# Swaps in a nanobody against an aminoglycoside phosphotransferase domain-containing protein

A loop glutamate stood out in the binding site on this target, an aminoglycoside phosphotransferase domain-containing protein from Actinomycetes. It formed a salt bridge with an arginine in CDR1 of the starting nanobody and lay against a tryptophan in CDR3. All structures and binding outcomes described here were computed predictions, not measurements.

Target sequence: MNDQLFGELLAVAASVLPGEDMDGATLARGGSHEVVLLPGRAAVRVARSPTAAAALPRRTELLRRLAGLGLPFTVPVPLSDVTEVAGRTAVALSCAAWLERTAGWEPPAA

Starting nanobody: QVQLVESGGGSVQAGGSLRLSCAASGNTSSLRAMGWFRQGPGKEREGVASIITIGGIPYYTDSVKGRFTISQDNAKNTIYLQMNSLKPEDTAMYFCAGAPRWSSGLLLPESYKYWGRGTQVTVSS

Residues are numbered sequentially along each chain, not by an antibody scheme.

## Ile57Asn and Ser104Gln

Swapping in Ile57Asn and Ser104Gln was predicted to weaken binding relative to the starting design. Asn57 stayed against target Ser80 and added a hydrogen bond to Asp81. Gln104 hydrogen-bonded to target Thr74 but lost the serine's bonds to target Ser94 and the Val75 backbone, so the new bonds may have been poor substitutes.

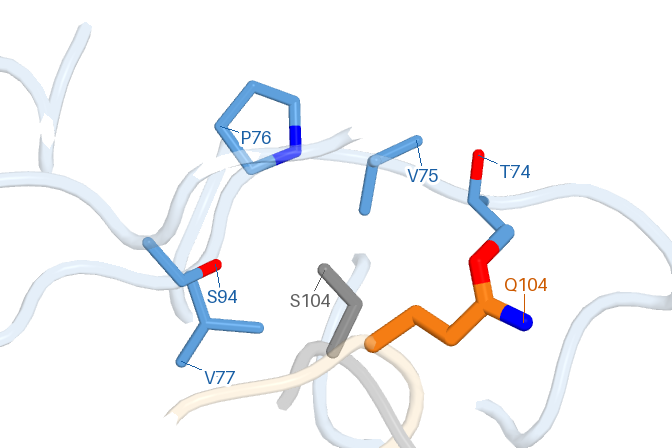
Ser104Gln is shown with the old side chain in gray, the new one in orange, and target residues including Thr74, Val75 and Ser94 in blue. Here and below, any dashes link polar atoms that lie close in one sampled model; the text goes by what most predictions agree on, which may be fewer bonds.

## Ser104His and Leu106Tyr

Predicted binding was far weaker with Ser104His and Leu106Tyr. Ser104 had hydrogen-bonded to the target and Leu106 had rested on target Val77, but the mutant could not be placed reliably. The rings may have been too bulky for this stretch of CDR3.

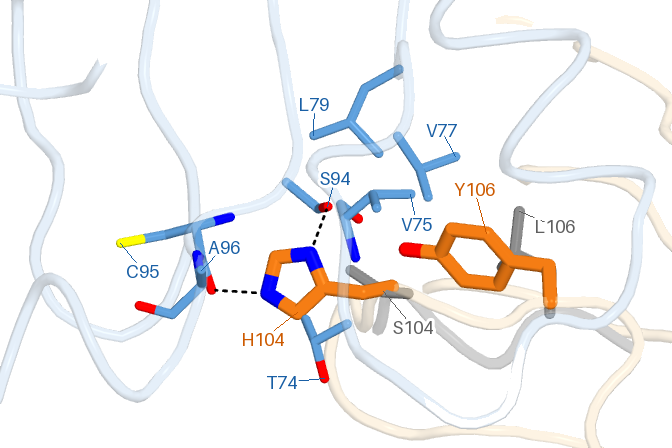
Ser104His and Leu106Tyr are shown near target Thr74, Val75, Val77 and Ser94.

## Leu107Phe

Leu107Phe was predicted to improve binding, and this mutant became the best design so far. Both side chains lay against target Gly68, so the contacts alone did not explain the gain. A flat ring may cover the helix surface exposed at a glycine better than leucine does.

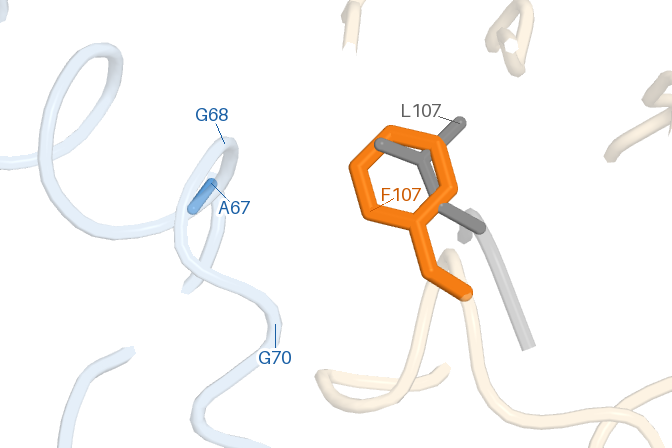
Leu107Phe is shown beside target Ala67, Gly68 and Gly70.

## Ile57Trp, Ser104Phe and Leu106Trp

The combination of Ile57Trp, Ser104Phe and Leu106Trp was predicted to be highly deleterious. The original residues had touched target Ser80, Val75, Ser94 and Val77, whereas the mutant had no dependable binding pose. Crowding was a plausible cause, and phenylalanine could not supply the hydroxyl of Ser104.

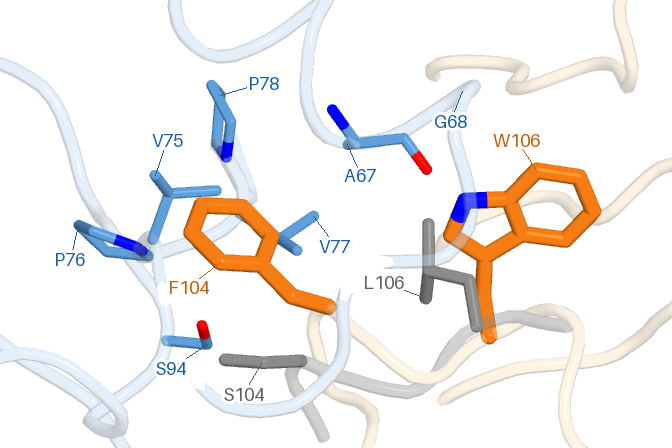
Ser104Phe and Leu106Trp are laid onto the earlier design's pose, near target Val75, Val77 and Ser94.

## Gly55Thr and Ile57Leu

Gly55Thr and Ile57Leu, both in CDR2, were together predicted to boost binding and were carried forward. Where Gly55 had made no lasting contact, threonine hydrogen-bonded to the backbone of target Leu79 and packed against Leu79 and Ser80. Leu57 extended its reach from target Ser80 to Arg64, Pro78 and Leu79, and binder Ile54 gained contact with target Glu20. Fuller coverage of the target loop probably helped, although neither swap was tested alone.

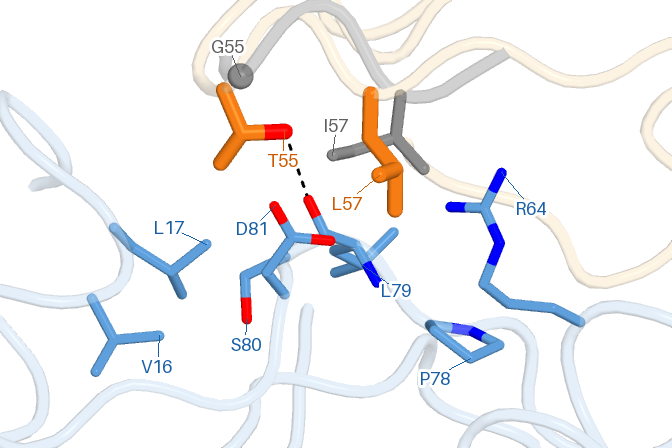
Gly55Thr and Ile57Leu are shown with target Arg64, Pro78, Leu79 and Ser80.

## Ile52Val and Tyr59Arg

Ile52Val with Tyr59Arg was predicted to impair binding severely. Ile52 had touched target Leu79, while Tyr59 had lain across target Arg64, Ala67, Val77 and Pro78 and hydrogen-bonded to the Pro78 backbone. No trustworthy pose emerged for the mutant. Lost packing and a positive charge beside target Arg64 were both possible causes.

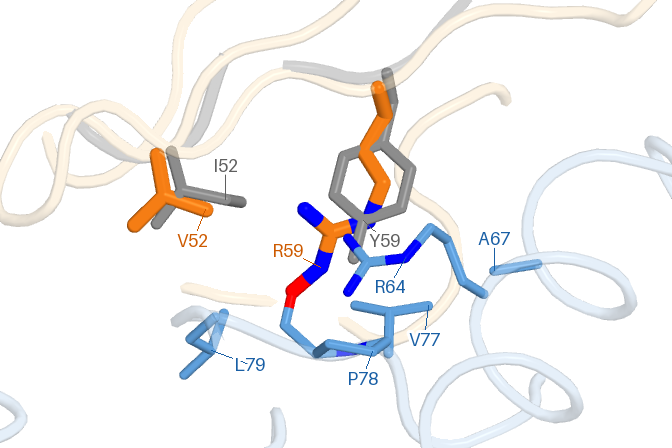
Ile52Val and Tyr59Arg are shown among target Arg64, Ala67, Val77, Pro78 and Leu79.

## Ile54Lys and Leu57Ala

For the mutant carrying Ile54Lys and Leu57Ala, predicted binding was much weaker. Ile54 had packed against target Leu17, Pro18 and Glu20, but lysine only grazed that loop. Ala57 kept just a faint contact with target Leu79 and seemed too short to fill the space leucine had occupied.

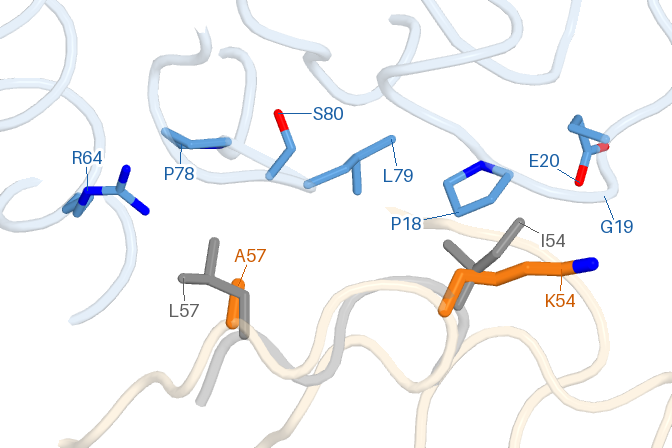
Ile54Lys and Leu57Ala are shown with target Pro18, Glu20, Arg64 and Leu79.

## Ile54Lys

On its own, Ile54Lys was predicted to be neutral and was not adopted. Lysine gave up packing against target Leu17 and Pro18 for a hydrogen bond to the Gly19 backbone and a salt bridge with Glu20, while binder Arg32 came close to the like-charged target Arg41. This apparently even trade pointed to Leu57Ala as the main liability in the previous mutant.

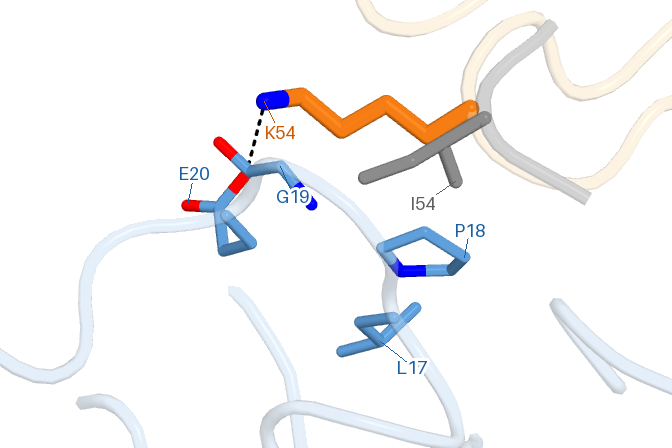
Ile54Lys is shown against target Leu17, Pro18, Gly19 and Glu20.

## Ile54Glu, Ser103Phe and Phe107Leu

Together, Ile54Glu, Ser103Phe and Phe107Leu were predicted to diminish binding greatly. Glu54 hydrogen-bonded to the target backbone at Gly19 and Glu20 but put a negative charge next to the Glu20 carboxylate. Phe103 only brushed target Val77, and Leu107 stayed on Gly68. Binder Trp102 lost contact with target Leu17 and Ala42, and Ser104 lost its bond to target Ser94. Repulsion and a disturbed CDR3 may both have contributed.

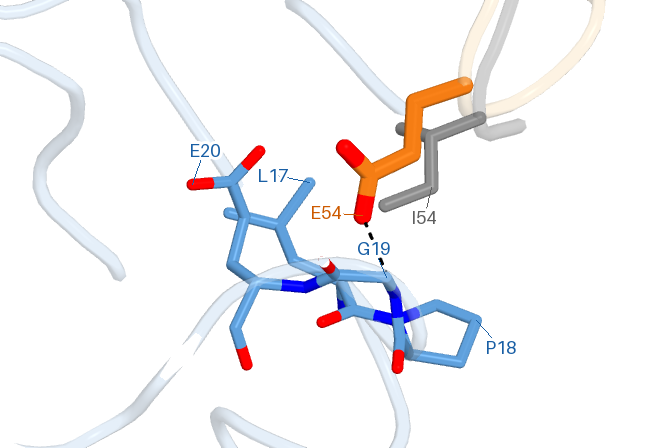
Ile54Glu is shown beside target Leu17, Pro18, Gly19 and Glu20.

## Arg32Tyr, Ile54Lys and Leu57Asp

Predicted binding was far weaker after the swaps Arg32Tyr, Ile54Lys and Leu57Asp. Tyr32 replaced the salt bridge to target Glu20 with a hydrogen bond, Lys54 touched target Leu17, and Asp57 paired with target Arg64. The nanobody shifted, and its Thr55, Pro58 and Tyr59 lost their hydrogen bonds to the target. The new salt bridge apparently could not make up for unseating CDR2.

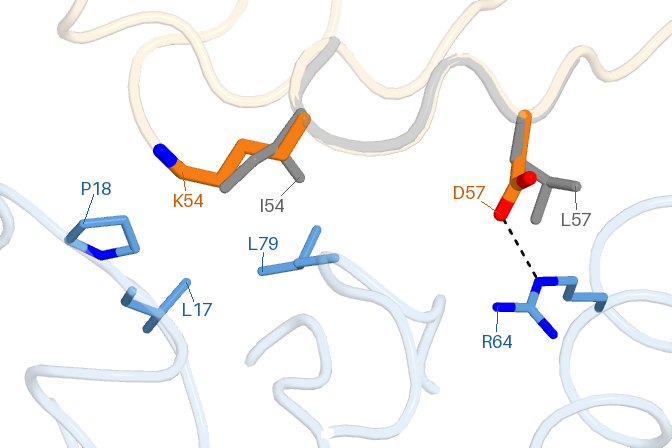
Ile54Lys and Leu57Asp are shown near target Leu17, Pro18, Arg64 and Leu79, with the old binder laid onto the new pose.

## Ser103Thr

Ser103Thr left predicted binding about the same and was not kept. Serine and threonine both made only glancing contact with target Val77 and Ser94, so the added methyl group probably had little to engage.

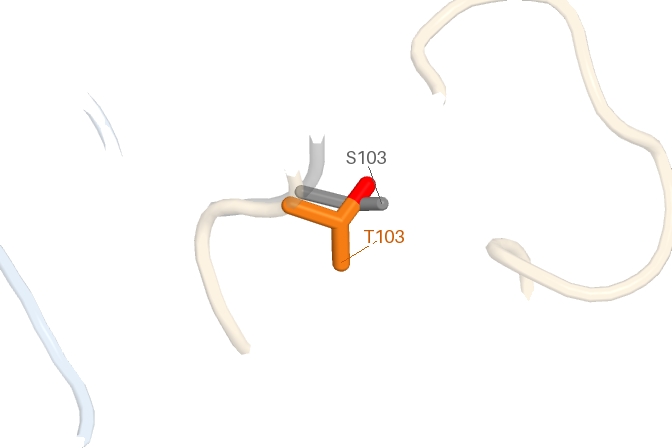
Ser103Thr is shown with no target residue close enough to be drawn.

## Leu57Asn

The single swap Leu57Asn was predicted to be deleterious. Asparagine kept target Ser80 and hydrogen-bonded to Asp81, but let go of Arg64, Pro78 and Leu79. The bond from the binder's Pro58 backbone to target Arg64 also disappeared, as did some packing by binder Ile54. Nonpolar coverage seemed to be worth more here than an added polar bond.

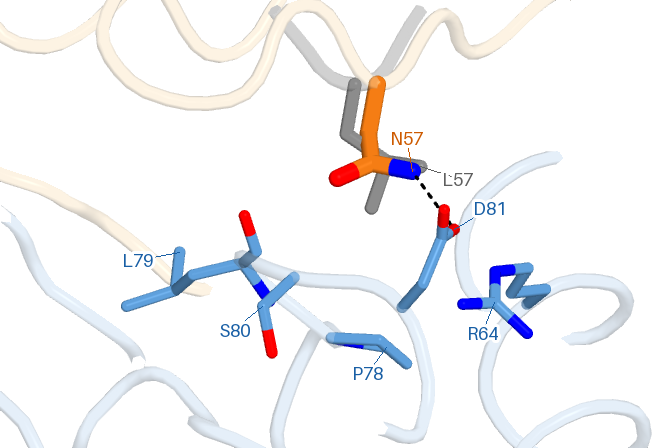
Leu57Asn is shown with target Arg64, Pro78, Leu79, Ser80 and Asp81.

## Trp102Phe and Phe107Leu

Trp102Phe with Phe107Leu was predicted to be neutral, leaving the best design so far unchanged. Phe102 kept the tryptophan's contacts with target Glu20, Arg41, Ala42 and Leu79, though not Leu17, and Leu107 no longer settled on target Gly68. Binder Ile54 and Ser104 also lost some packing. A smaller ring appeared tolerable at position 102, but the contacts did not explain why these losses cost so little.

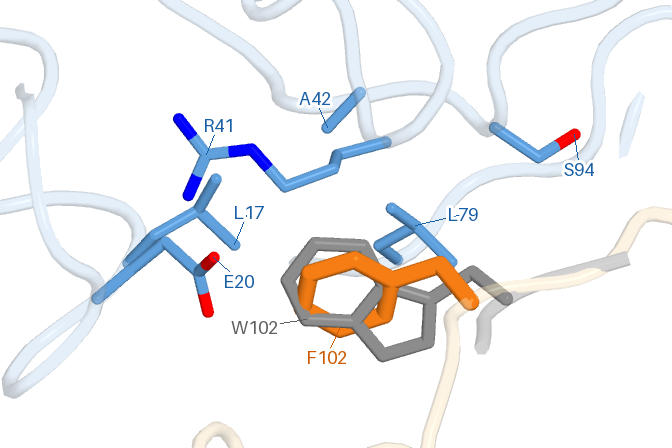
Trp102Phe is shown among target Leu17, Glu20, Arg41, Ala42 and Leu79.

## Leu57Phe

Leu57Phe was predicted to weaken binding sharply. The ring touched target Arg64, Ser80 and Asp81 but missed Pro78 and Leu79, which leucine had reached. Since both side chains are nonpolar, shape was the likely problem.

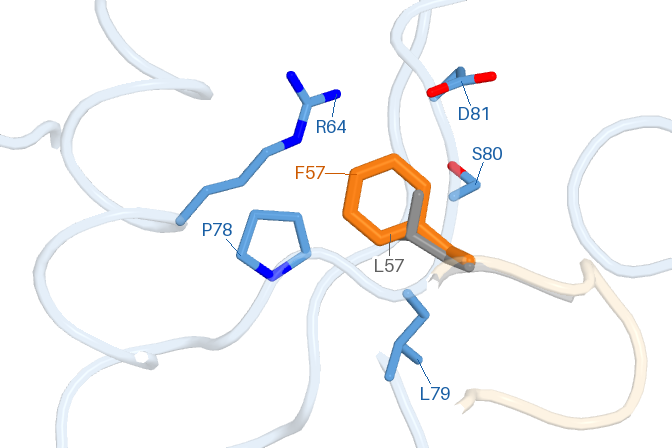
Leu57Phe is shown beside target Arg64 and the loop from Pro78 to Asp81.

## Leu57Tyr

With Leu57Tyr, predicted binding was weaker than that of the best design so far. Tyrosine lay against target Arg64, Ser80 and Asp81, again missing Pro78 and Leu79, and the binder's Pro58 backbone lost its bond to target Arg64. Tyrosine's own hydrogen bond to that arginine may have softened the loss compared with phenylalanine.

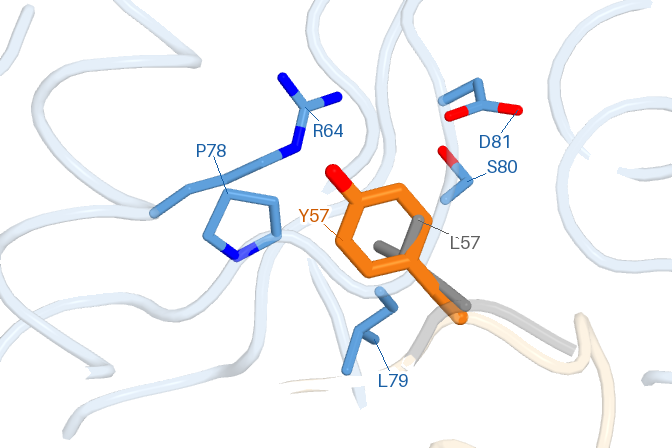
Leu57Tyr is shown with target Arg64, Pro78, Leu79, Ser80 and Asp81.

## Ile54Ser, Tyr59Asp and Ser104Val

Combining Ile54Ser, Tyr59Asp and Ser104Val was predicted to be strongly deleterious. Ser54 scarcely reached target Leu17 and Pro18. Asp59 formed a salt bridge with target Arg64 but lost the rest of the tyrosine's footprint, and Val104 packed against target Thr74, Val75 and Ala96 without hydrogen bonding. The pose moved, and binder Phe107 came off target Gly68. Any of these swaps could have contributed.

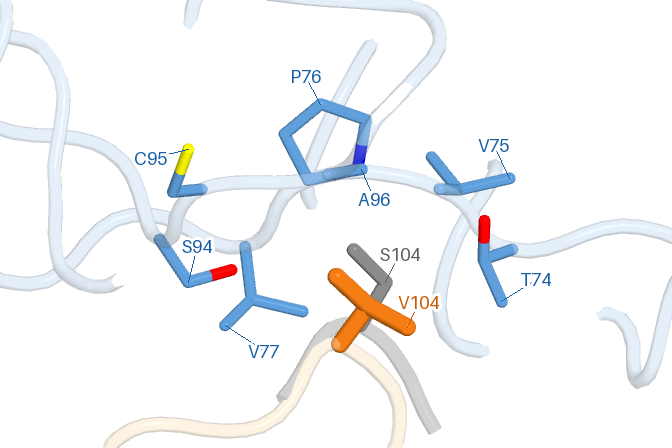
Ser104Val is shown near target Thr74, Val75, Ser94 and Ala96.

## Ile54Lys, Trp102Tyr and Gly105Arg

Combining Ile54Lys, Trp102Tyr and Gly105Arg was predicted to strengthen binding, and the mutant became the best design so far. Lys54 hydrogen-bonded to the backbone of target Gly19. Tyr102 kept most of the tryptophan's packing and added a hydrogen bond to target Glu20. Arg105 bonded to the backbone of target Leu71, where glycine had made no stable contact. Binder Arg32 again approached target Arg41. Because Ile54Lys alone had been neutral, the gain plausibly involved one or both CDR3 swaps.

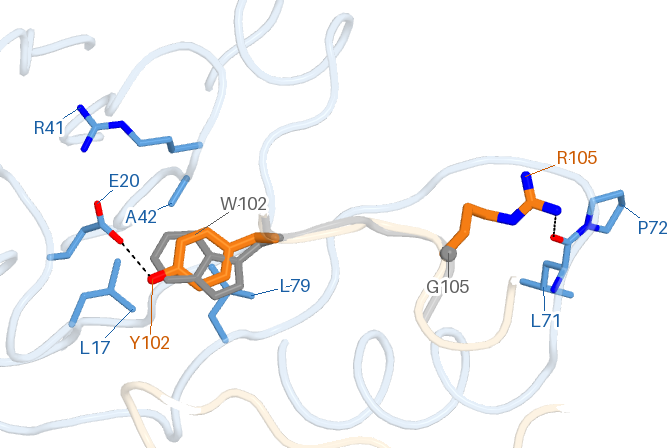
Trp102Tyr and Gly105Arg are shown with target Glu20, Arg41, Ala42, Leu71 and Leu79.

## Ile52Leu, Tyr102Trp and Arg105Met

Ile52Leu, Tyr102Trp and Arg105Met were jointly predicted to impair binding greatly. Leu52 still touched target Leu79. Trp102 regained target Leu17 but lost the hydrogen bond to Glu20, and Met105 lay on target Thr74 instead of bonding to Leu71. Binder Lys54 also lost its bond to target Gly19. The missing hydrogen bonds offered a likely explanation, although a cost from Ile52Leu could not be excluded.

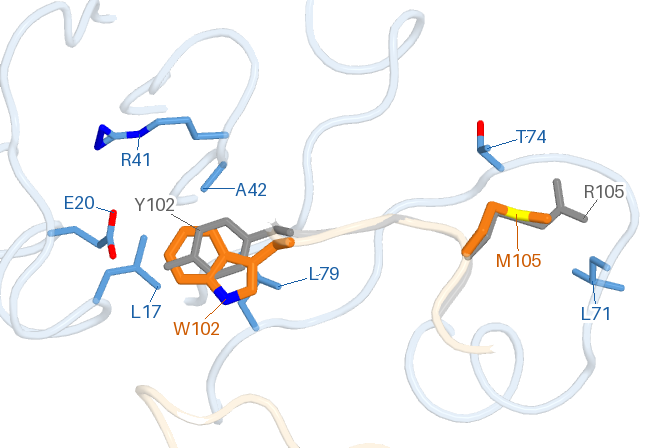
Tyr102Trp and Arg105Met are shown with target Leu17, Glu20, Leu71 and Thr74.

## The final design and what the predictions favored

The best design overall carried Ile54Lys, Gly55Thr, Ile57Leu, Trp102Tyr, Gly105Arg and Leu107Phe. Its predicted binding was far stronger than that of the starting nanobody, and its interface was modelled with confidence.

Final nanobody: QVQLVESGGGSVQAGGSLRLSCAASGNTSSLRAMGWFRQGPGKEREGVASIITKTGLPYYTDSVKGRFTISQDNAKNTIYLQMNSLKPEDTAMYFCAGAPRYSSRLFLPESYKYWGRGTQVTVSS

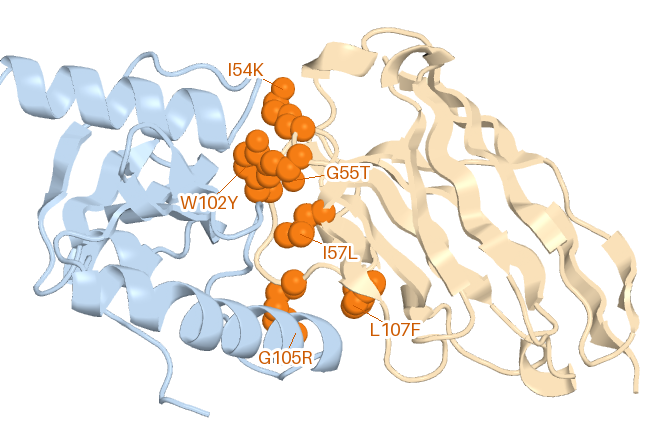
The whole final complex is shown with the target in pale blue, the binder in pale orange, and side chains that differ from the start as orange spheres.

In CDR2, the predictions favored a close fit over target Arg64 and the loop from Pro78 to Ser80, supplied by binder Ile52, Thr55, Leu57 and Tyr59. The evidence was clearest at position 57, where leucine outdid asparagine, phenylalanine and tyrosine in single swaps. Around target Glu20, the favored design used Arg32 for a salt bridge and Tyr102 as a ring that could also hydrogen-bond, while position 54 accepted isoleucine or lysine. Further along CDR3, it had a small hydrogen-bonding serine at 104, an arginine at 105 that reached the target backbone, leucine at 106 and a flat phenylalanine at 107.

The predictions disfavored replacing binder Ser104 with larger residues, putting rings at 106, placing an acid at 54, or introducing charge at 57 or 59, although these changes were seen only alongside other swaps. New polar contacts were favored when the surrounding packing was largely preserved, and disfavored when they came at the expense of the packing by Leu57 or Tyr59.